Mutating a minibinder against a DUF6931 family protein from Providencia rettgeri

Target sequence, possibly one domain of the protein: MKQNESSTQQLLELDQWEKTLQQWFYSLSPQVLGPQLAILLQKITPIANHQLLNDISSAYHEKNDSLRWSIFEKAQLIGFGTPTGSLALALFWSYGSMSPLGFEPVYPDPKLSSQMLYCVVLMVVTQLADSPINGLTQFLSLYTTIKGT

Starting design, 67 residues: MRRSWRDSLLKVLAKALIHNGGHGNPEFFKWFLEAFDIDDEDLEKMKELIKEFDDFDDDDEDFFFKR

Predicted starting complex, target first:
Amino acid sequence: MKQNESSTQQLLELDQWEKTLQQWFYSLSPQVLGPQLAILLQKITPIANHQLLNDISSAYHEKNDSLRWSIFEKAQLIGFGTPTGSLALALFWSYGSMSPLGFEPVYPDPKLSSQMLYCVVLMVVTQLADSPINGLTQFLSLYTTIKGT
Amino acid sequence: MRRSWRDSLLKVLAKALIHNGGHGNPEFFKWFLEAFDIDDEDLEKMKELIKEFDDFDDDDEDFFFKR
Repeated sequence: MKQNESSTQQLLELDQWEKTLQQWFYSLSPQVLGPQLAILLQKITPIANHQLLNDISSAYHEKNDSLRWSIFEKAQLIGFGTPTGSLALALFWSYGSMSPLGFEPVYPDPKLSSQMLYCVVLMVVTQLADSPINGLTQFLSLYTTIKGT
Repeated sequence: MRRSWRDSLLKVLAKALIHNGGHGNPEFFKWFLEAFDIDDEDLEKMKELIKEFDDFDDDDEDFFFKR
């Protein structure tokens, strides 16, 4: 009972950790969360990313289209499979057209940016620790710290 | 773990491409694949993920955006 109970509890927690993350995520406004993630990522990413993260926060607030495209081009260089690159992509789809100059405008479904923000959070949670439960705990603790500021 | 966030990323990229699919612009499609560094393997995975997409999206809509 003792040893198997601990293993069974671990498996149940692993099965529920993403549901917990989703419930937390969907309780928040994407427009509030985006800039908060830009701050949070500065705590866990190399200093080389920090100017881009500051620009992302500025673009969320100012909704500057030229800055949004500049951020997108930098994100292509660092890769969309990174938390910073994924956050830049979430910003990219949060306003304005996703088509380049010379194409007809394409305005993404508002859910696209929100779902991309979820990908950012999922990357961070799974990268912060060697288990998703520990990563989720550390992420939510870090988020609470930056939210209080 | 890695597959979880990568599948989520590819699902979102697939959504983005479908949203623009009614546009019917092959030059936009080519730009999209290049801009997001989508290779043939990624594209095949996106096609598979599209099949599962609508069921999850409908549940999310009902949960968050009352009808």

The binder engages mainly through two helices. Helix 1 lays W5, L9, V12, L13 and A16 along a largely hydrophobic target surface that includes W93, L112, M116, L122 and M123. Helix 2 sets F28, W31, F32 and F36 against target W69, F72, F80, L89 and the M98 to F103 loop. All structures here are models, so every effect on binding is a prediction rather than a measurement. Mutated positions are always the binder's, and each variant is built on and compared with the current lead, initially the starting design.

Variant 1. M1Y+K15E+E27K. M1 touches target W17, T126 and P132, K15 hydrogen-bonds to target Q115, and E27 rests on target F103. Predicted affinity falls sharply. No reliable binding mode emerges, so the effects of the two charge reversals and the new ring cannot be separated.

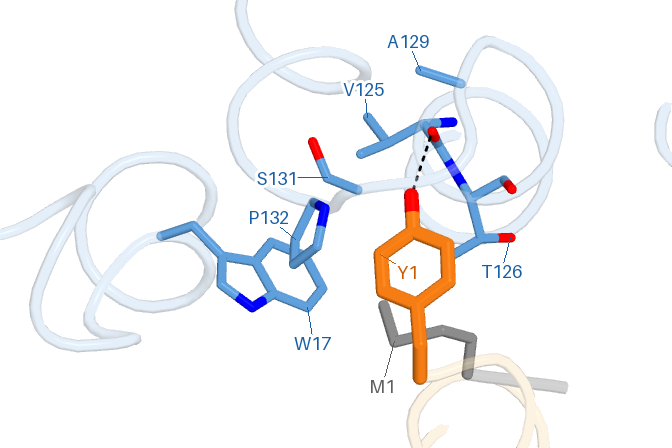
M1Y near target W17, T126 and P132, with the old side chain gray, the new one orange and target residues blue. Only one of the repeated predictions is pictured each time, with dashes for its possible hydrogen bonds; only those that persist from model to model count as bonds in the text.

Variant 2. K15R+N25S+F28L. K15 bonds to target Q115, N25 grazes F103, and F28 covers M98, S99, P100 and F103. Predicted affinity holds steady. R15 only brushes L112 and Q115, S25 still grazes F103, and L28 keeps all but M98, while binder N20 leaves V106. Neither the Q115 bond nor a ring at 28 appears essential.

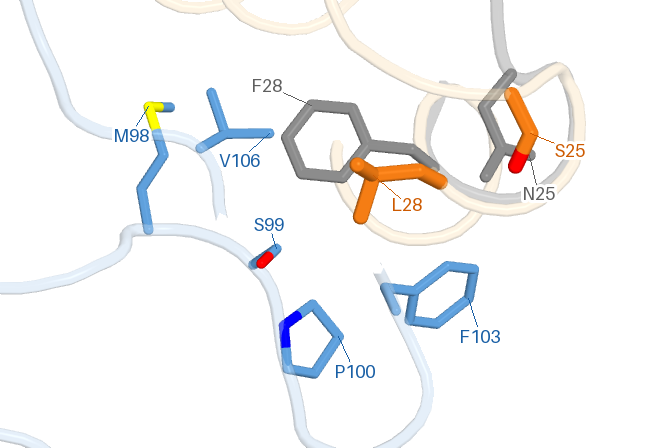
F28L and N25S beside target M98, S99, P100 and F103.

Variant 3. E61D. E61, in helix 4, has no lasting contact with the target. The variant matches the current lead in silico. D61 forms a salt bridge with target K111, but a peripheral ion pair may gain little over leaving both charges in water.

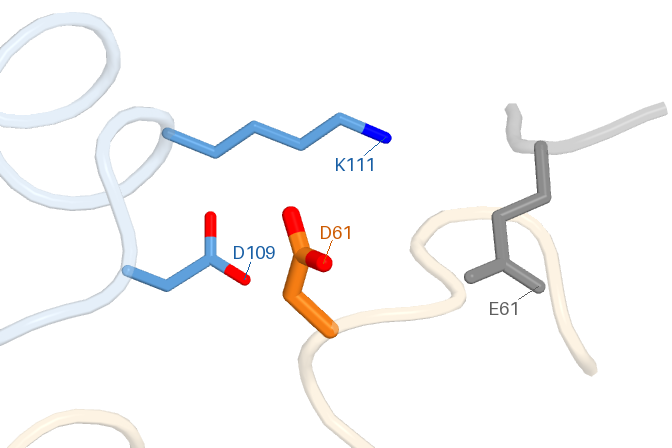
E61D near target D109 and K111, with the old binder overlaid on the new pose.

Variant 4. K15W. This replaces the lysine bonded to target Q115. The variant underperforms in silico. W15 lies against target K111, L112 and Q115 without the hydrogen bond. Since R15 also lacked that bond, the ring's bulk or the lost positive charge is the likelier cost.

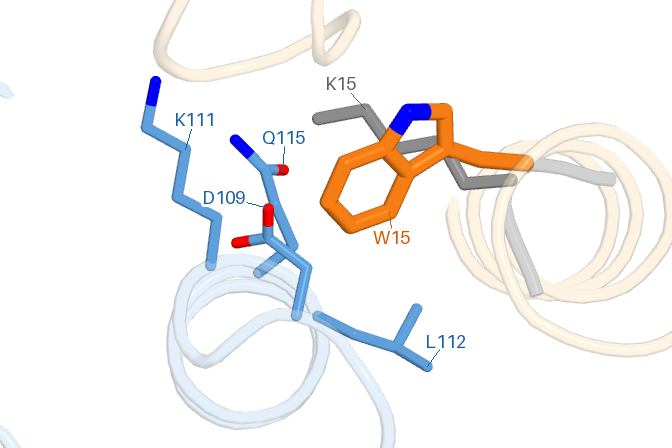
K15W beside target K111, L112 and Q115.

Variant 5. V12I. V12, in helix 1, sits against target W93, Q115 and M116. Predicted affinity rises, and this becomes the current lead. I12 keeps the same partners, and binder A35 now reaches target F72. The extra carbon probably fills the hydrophobic site more snugly.

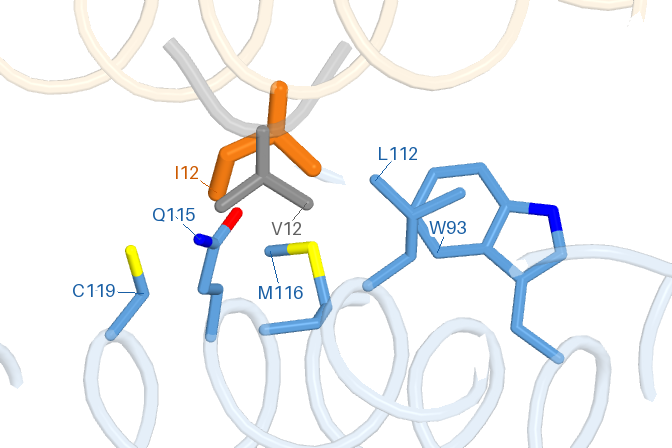
V12I among target W93, Q115 and M116.

Variant 6. W5K+I12Y+K15T. In the current lead, W5 covers target L122 and M123, I12 meets W93, Q115 and M116, and K15 skims L112 and Q115. Predicted affinity falls. The binder shifts: K5 only grazes G81, Y12 trades M116 for L112 and C119, and T15 touches L112. Uncovering the hydrophobic patch under W5 and crowding position 12 are both plausible causes.

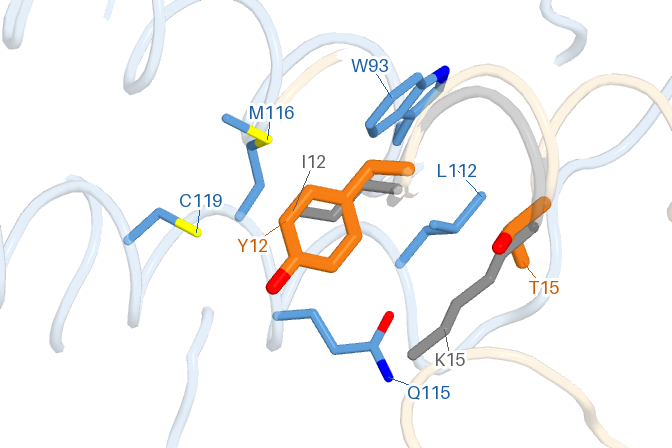
I12Y and K15T near target W93, L112, Q115 and C119.

Variant 7. I12F+F32Y+F36A. I12 occupies the site by target W93, F32 touches M98, and F36 nestles among F72, F80 and L89. The variant underperforms badly in silico. It has no dependable placement, perhaps because one hydrophobic site is overfilled while another is emptied.

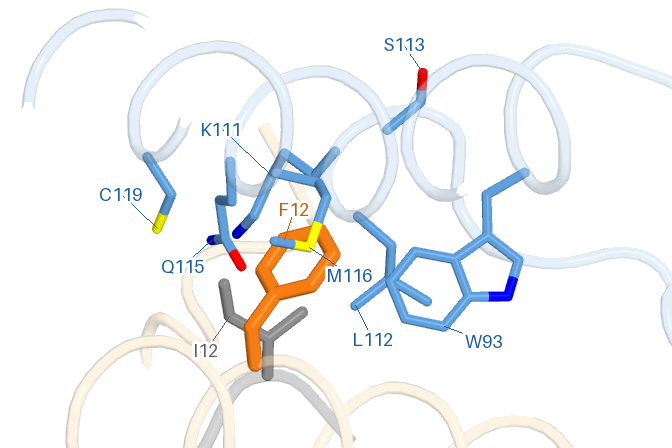
I12F near target W93, Q115 and M116, with the variant overlaid on the earlier pose.

Variant 8. L9F+I12V+H19Q. L9 touches target M116, I12 meets W93, Q115 and M116, and H19 brushes D109. Predicted affinity is essentially unchanged. In a shifted pose, F9 extends to F80, G81 and L89, V12 adds L112, and Q19 bonds to the D109 backbone. A gain at 9 may be offsetting the return to valine.

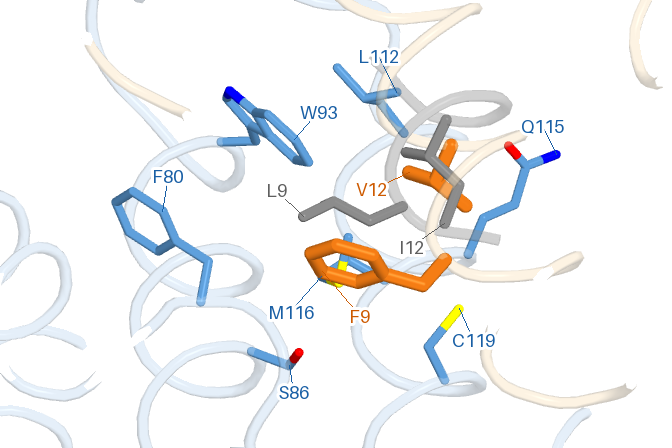
I12V and L9F near target F80, W93 and M116.

Variant 9. E27D+F32V+F36L. All lie in helix 2, where E27 contacts target F103, F32 contacts M98, and F36 contacts F72, F80 and L89. Predicted affinity falls steeply. The model cannot settle on a complex. Shrinking both phenylalanines may remove too much hydrophobic surface or destabilize the binder itself.

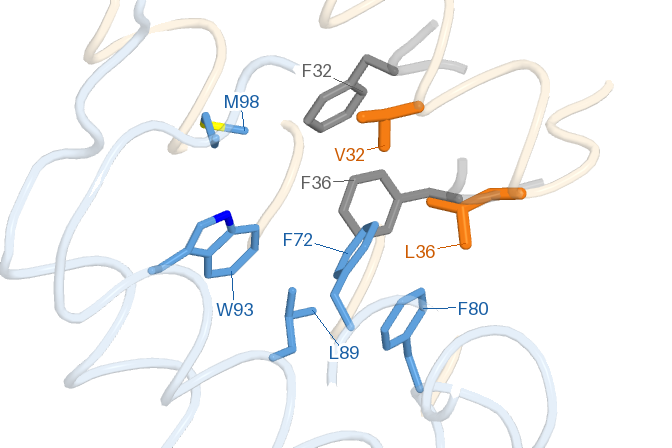
F36L and F32V near target F72, F80, L89 and M98, with the variant overlaid on the earlier pose.

Variant 10. H19L+E27M+F36V. H19 lightly touches target D109, E27 leans on F103, and F36 sits by F72, F80 and L89. This combination heavily underperforms in silico. Its docking is too uncertain to read contacts from. The loss of F36 is a recurring suspect, though not isolated here.

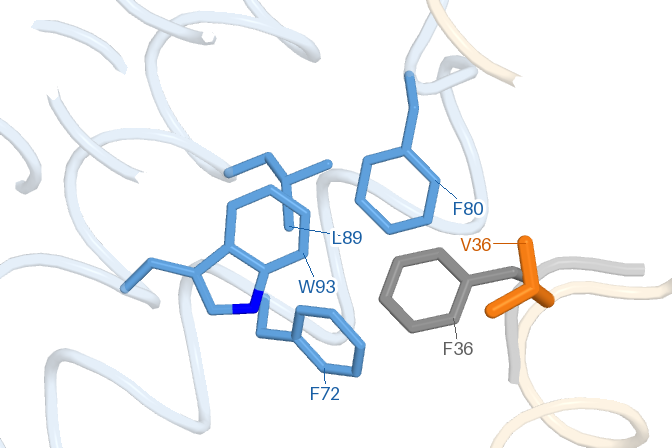
F36V near target F72, F80 and L89, with the variant overlaid on the earlier pose.

Variant 11. F36W. Only the ring lying against target F72, F80 and L89 changes. The fall in predicted affinity is large. No credible pose remains, which suggests that this site depends on shape as well as aromatic character and cannot accommodate the wider indole.

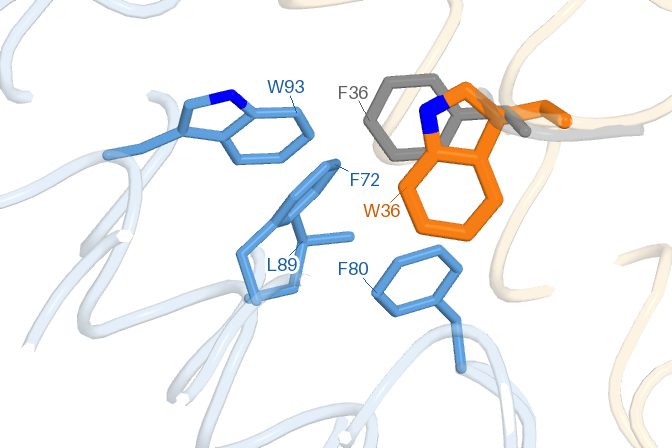
F36W near target F72, F80 and L89, with the variant overlaid on the earlier pose.

Variant 12. L9D+A16I+F36M. L9 contacts target M116, A16 lies close to W93 and L112, and F36 meets F72, F80 and L89. Predicted affinity falls far below the current lead's. With no trustworthy complex, a buried charge at 9, crowding at 16 and the missing ring at 36 all remain possible explanations.

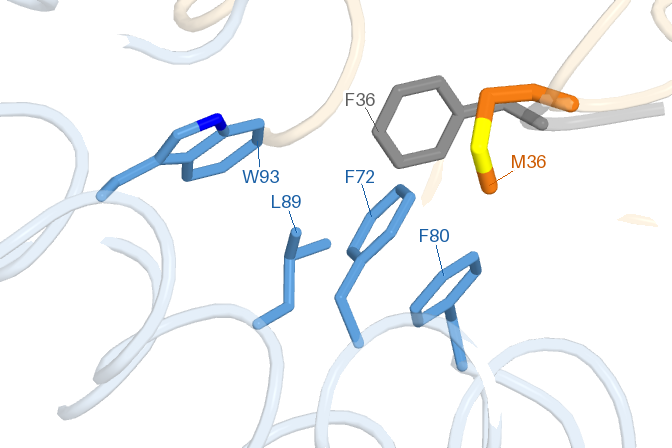
F36M near target F72, F80 and L89, with the variant overlaid on the earlier pose.

Variant 13. S8V+L9F+H23E. S8 grazes target C119, L9 touches M116, and loop residue H23 has no stable partner in the current lead. The variant outperforms in silico and is carried forward. V8 meets C119 and L122, F9 spans F80, G81, L89, M116 and C119, and E23 stays clear of the target. Binder A35 loses F72. Broader hydrophobic coverage by helix 1 is the likely benefit, although no mutation is tested alone.

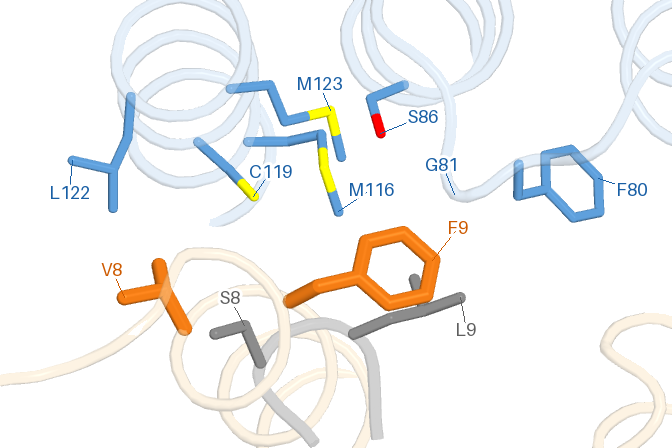
L9F and S8V among target F80, G81, M116, C119 and L122.

Variant 14. E61D. E61 still has no persistent target contact in the new background. Predicted affinity stays level. The salt bridge to target K111 reappears while binder H19 loses its bond to the D109 backbone, so the ion pair again brings no evident net benefit.

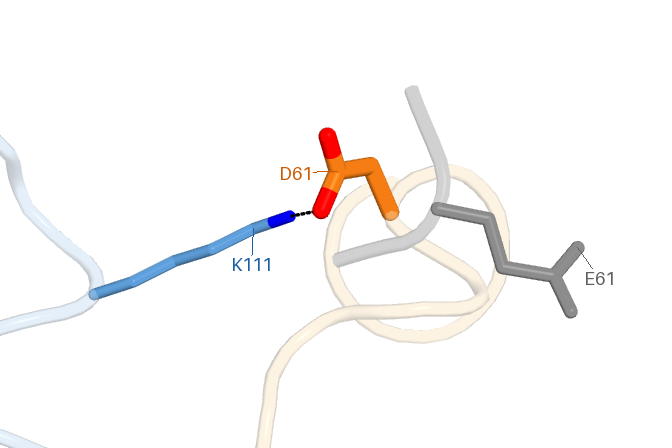
E61D beside target K111, with the old binder overlaid on the new pose.

Variant 15. R3I+H19K+N20I. R3 skims target E18 and Q22, H19 touches P108 and bonds to the backbone of Y107 and D109, and N20 touches V106. Predicted affinity rises, making this the current lead. I3 rests against E18, K19 against V106 and I20 against M98. Binder I12 gains L112, while F28 and F32 release M98. Nonpolar contact with this target loop may outweigh the lost hydrogen bonds, but the credit cannot be divided among the mutations.

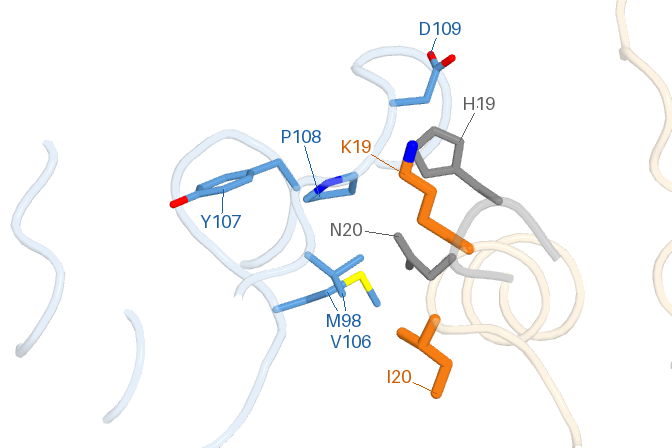
H19K and N20I near target M98, V106, Y107 and D109.

Variant 16. E27Q+F28E+F36A. E27 touches target F103, F28 covers S99, P100 and F103, and F36 meets F72, F80 and L89. The variant underperforms in silico. Q27 keeps F103, E28 bonds to S99 but loses P100, and A36 retains only F80. Binder F9 and A16 also lose L89 and L112, respectively. The new hydrogen bond probably cannot repay the loss of two rings.

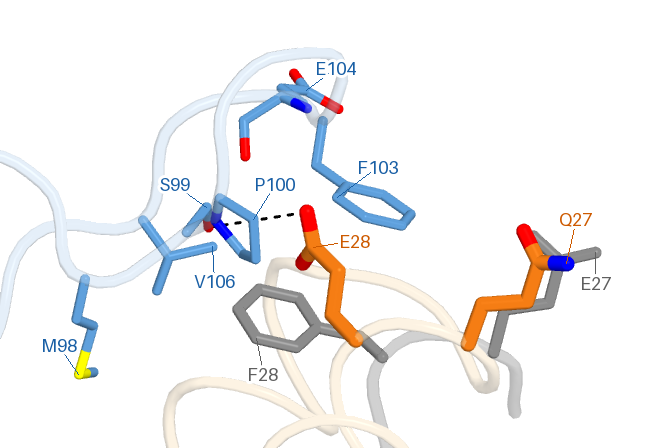
F28E and E27Q beside target S99, P100 and F103.

Variant 17. A35K+E61D+F65Y. The A35 backbone bonds to target Q76, while E61 and F65 have no regular partners. There is no appreciable change in predicted affinity. K35 lies along F72, adds another hydrogen bond to Q76 and pairs with E73, while D61 and Y65 merely brush K111 and Q22. These polar contacts may only replace interactions with water.

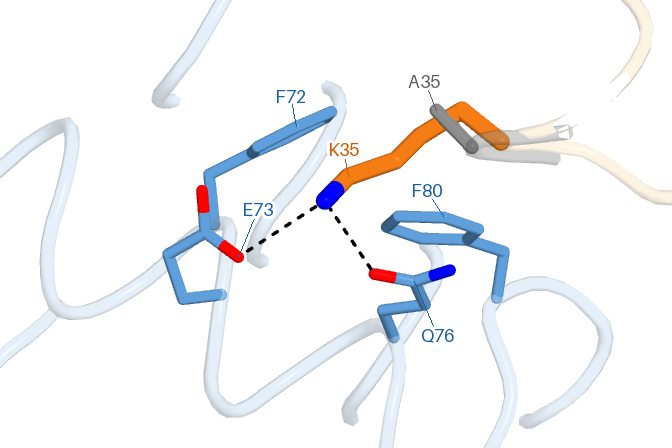
A35K beside target F72, E73 and Q76.

Variant 18. F36L. This changes only the phenylalanine among target F72, F80 and L89. Predicted affinity falls. L36 keeps F80 and L89 but misses F72, and binder F9 loses L89 while A16 loses L112. With tryptophan also disfavored, phenylalanine seems to have the reach and shape this site needs.

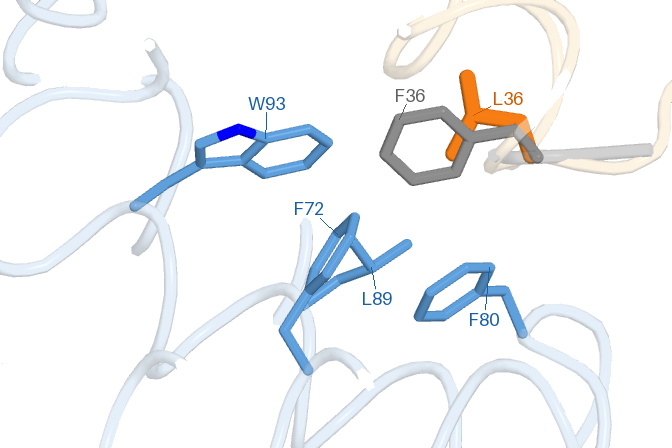
F36L among target F72, F80 and L89.

Variant 19. I3T+F28Y+A35I. I3 touches target E18, F28 covers S99, P100 and F103, and A35 bonds through its backbone to Q76. The variant performs on a par with the current lead in silico. T3 only grazes L122, Y28 adds hydrogen bonds to S99 and the M98 backbone, and I35 contacts F72 and Q76 without the backbone bond. Gains and losses may cancel, but the contacts do not settle this.

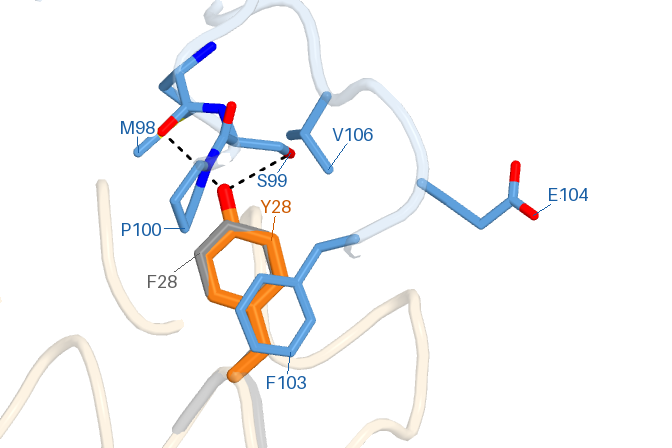
F28Y beside target M98, S99, P100 and F103.

The best design overall is variant 15, which carries R3I+S8V+L9F+V12I+H19K+N20I+H23E. It far outperforms the starting design in silico, and its interface is modeled with confidence.

Final sequence: MRISWRDVFLKILAKALIKIGGEGNPEFFKWFLEAFDIDDEDLEKMKELIKEFDDFDDDDEDFFFKR

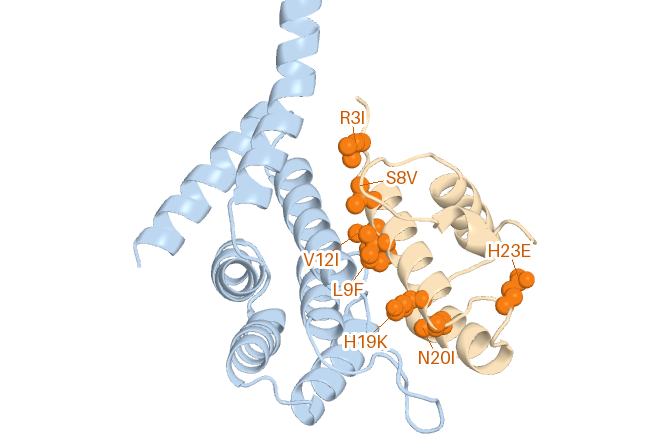
The final complex, with the target pale blue, the binder pale orange and side chains that differ from the start as orange spheres.

The predictions favor a continuous, closely fitted hydrophobic face. On binder helix 1, that means W5 over target L122 and M123, valine at 8 by C119, phenylalanine at 9 reaching F80 and L89, and isoleucine at 12 against W93 and M116, with L13 and A16 alongside. K19 and I20 extend this face to target V106 and M98. Of these choices, only I12 is supported by a single mutation. Position 15 accepts lysine or, apparently, arginine.

On helix 2, the predictions favor phenylalanine at 36, among target F72, F80 and L89, since every variant replacing it underperforms. W31, never varied, covers target W69, F72 and P100. Position 28 appears to accept phenylalanine, leucine or tyrosine against P100 and F103.

The models argue against resizing F36 or placing tryptophan at 15 and, less certainly, against rings at 12 or charges at 5, 9 and 28. Added salt bridges and hydrogen bonds at 35 and 61 bring no predicted gain, so hydrophobic fit appears to matter more to this target than extra polar contacts at the rim.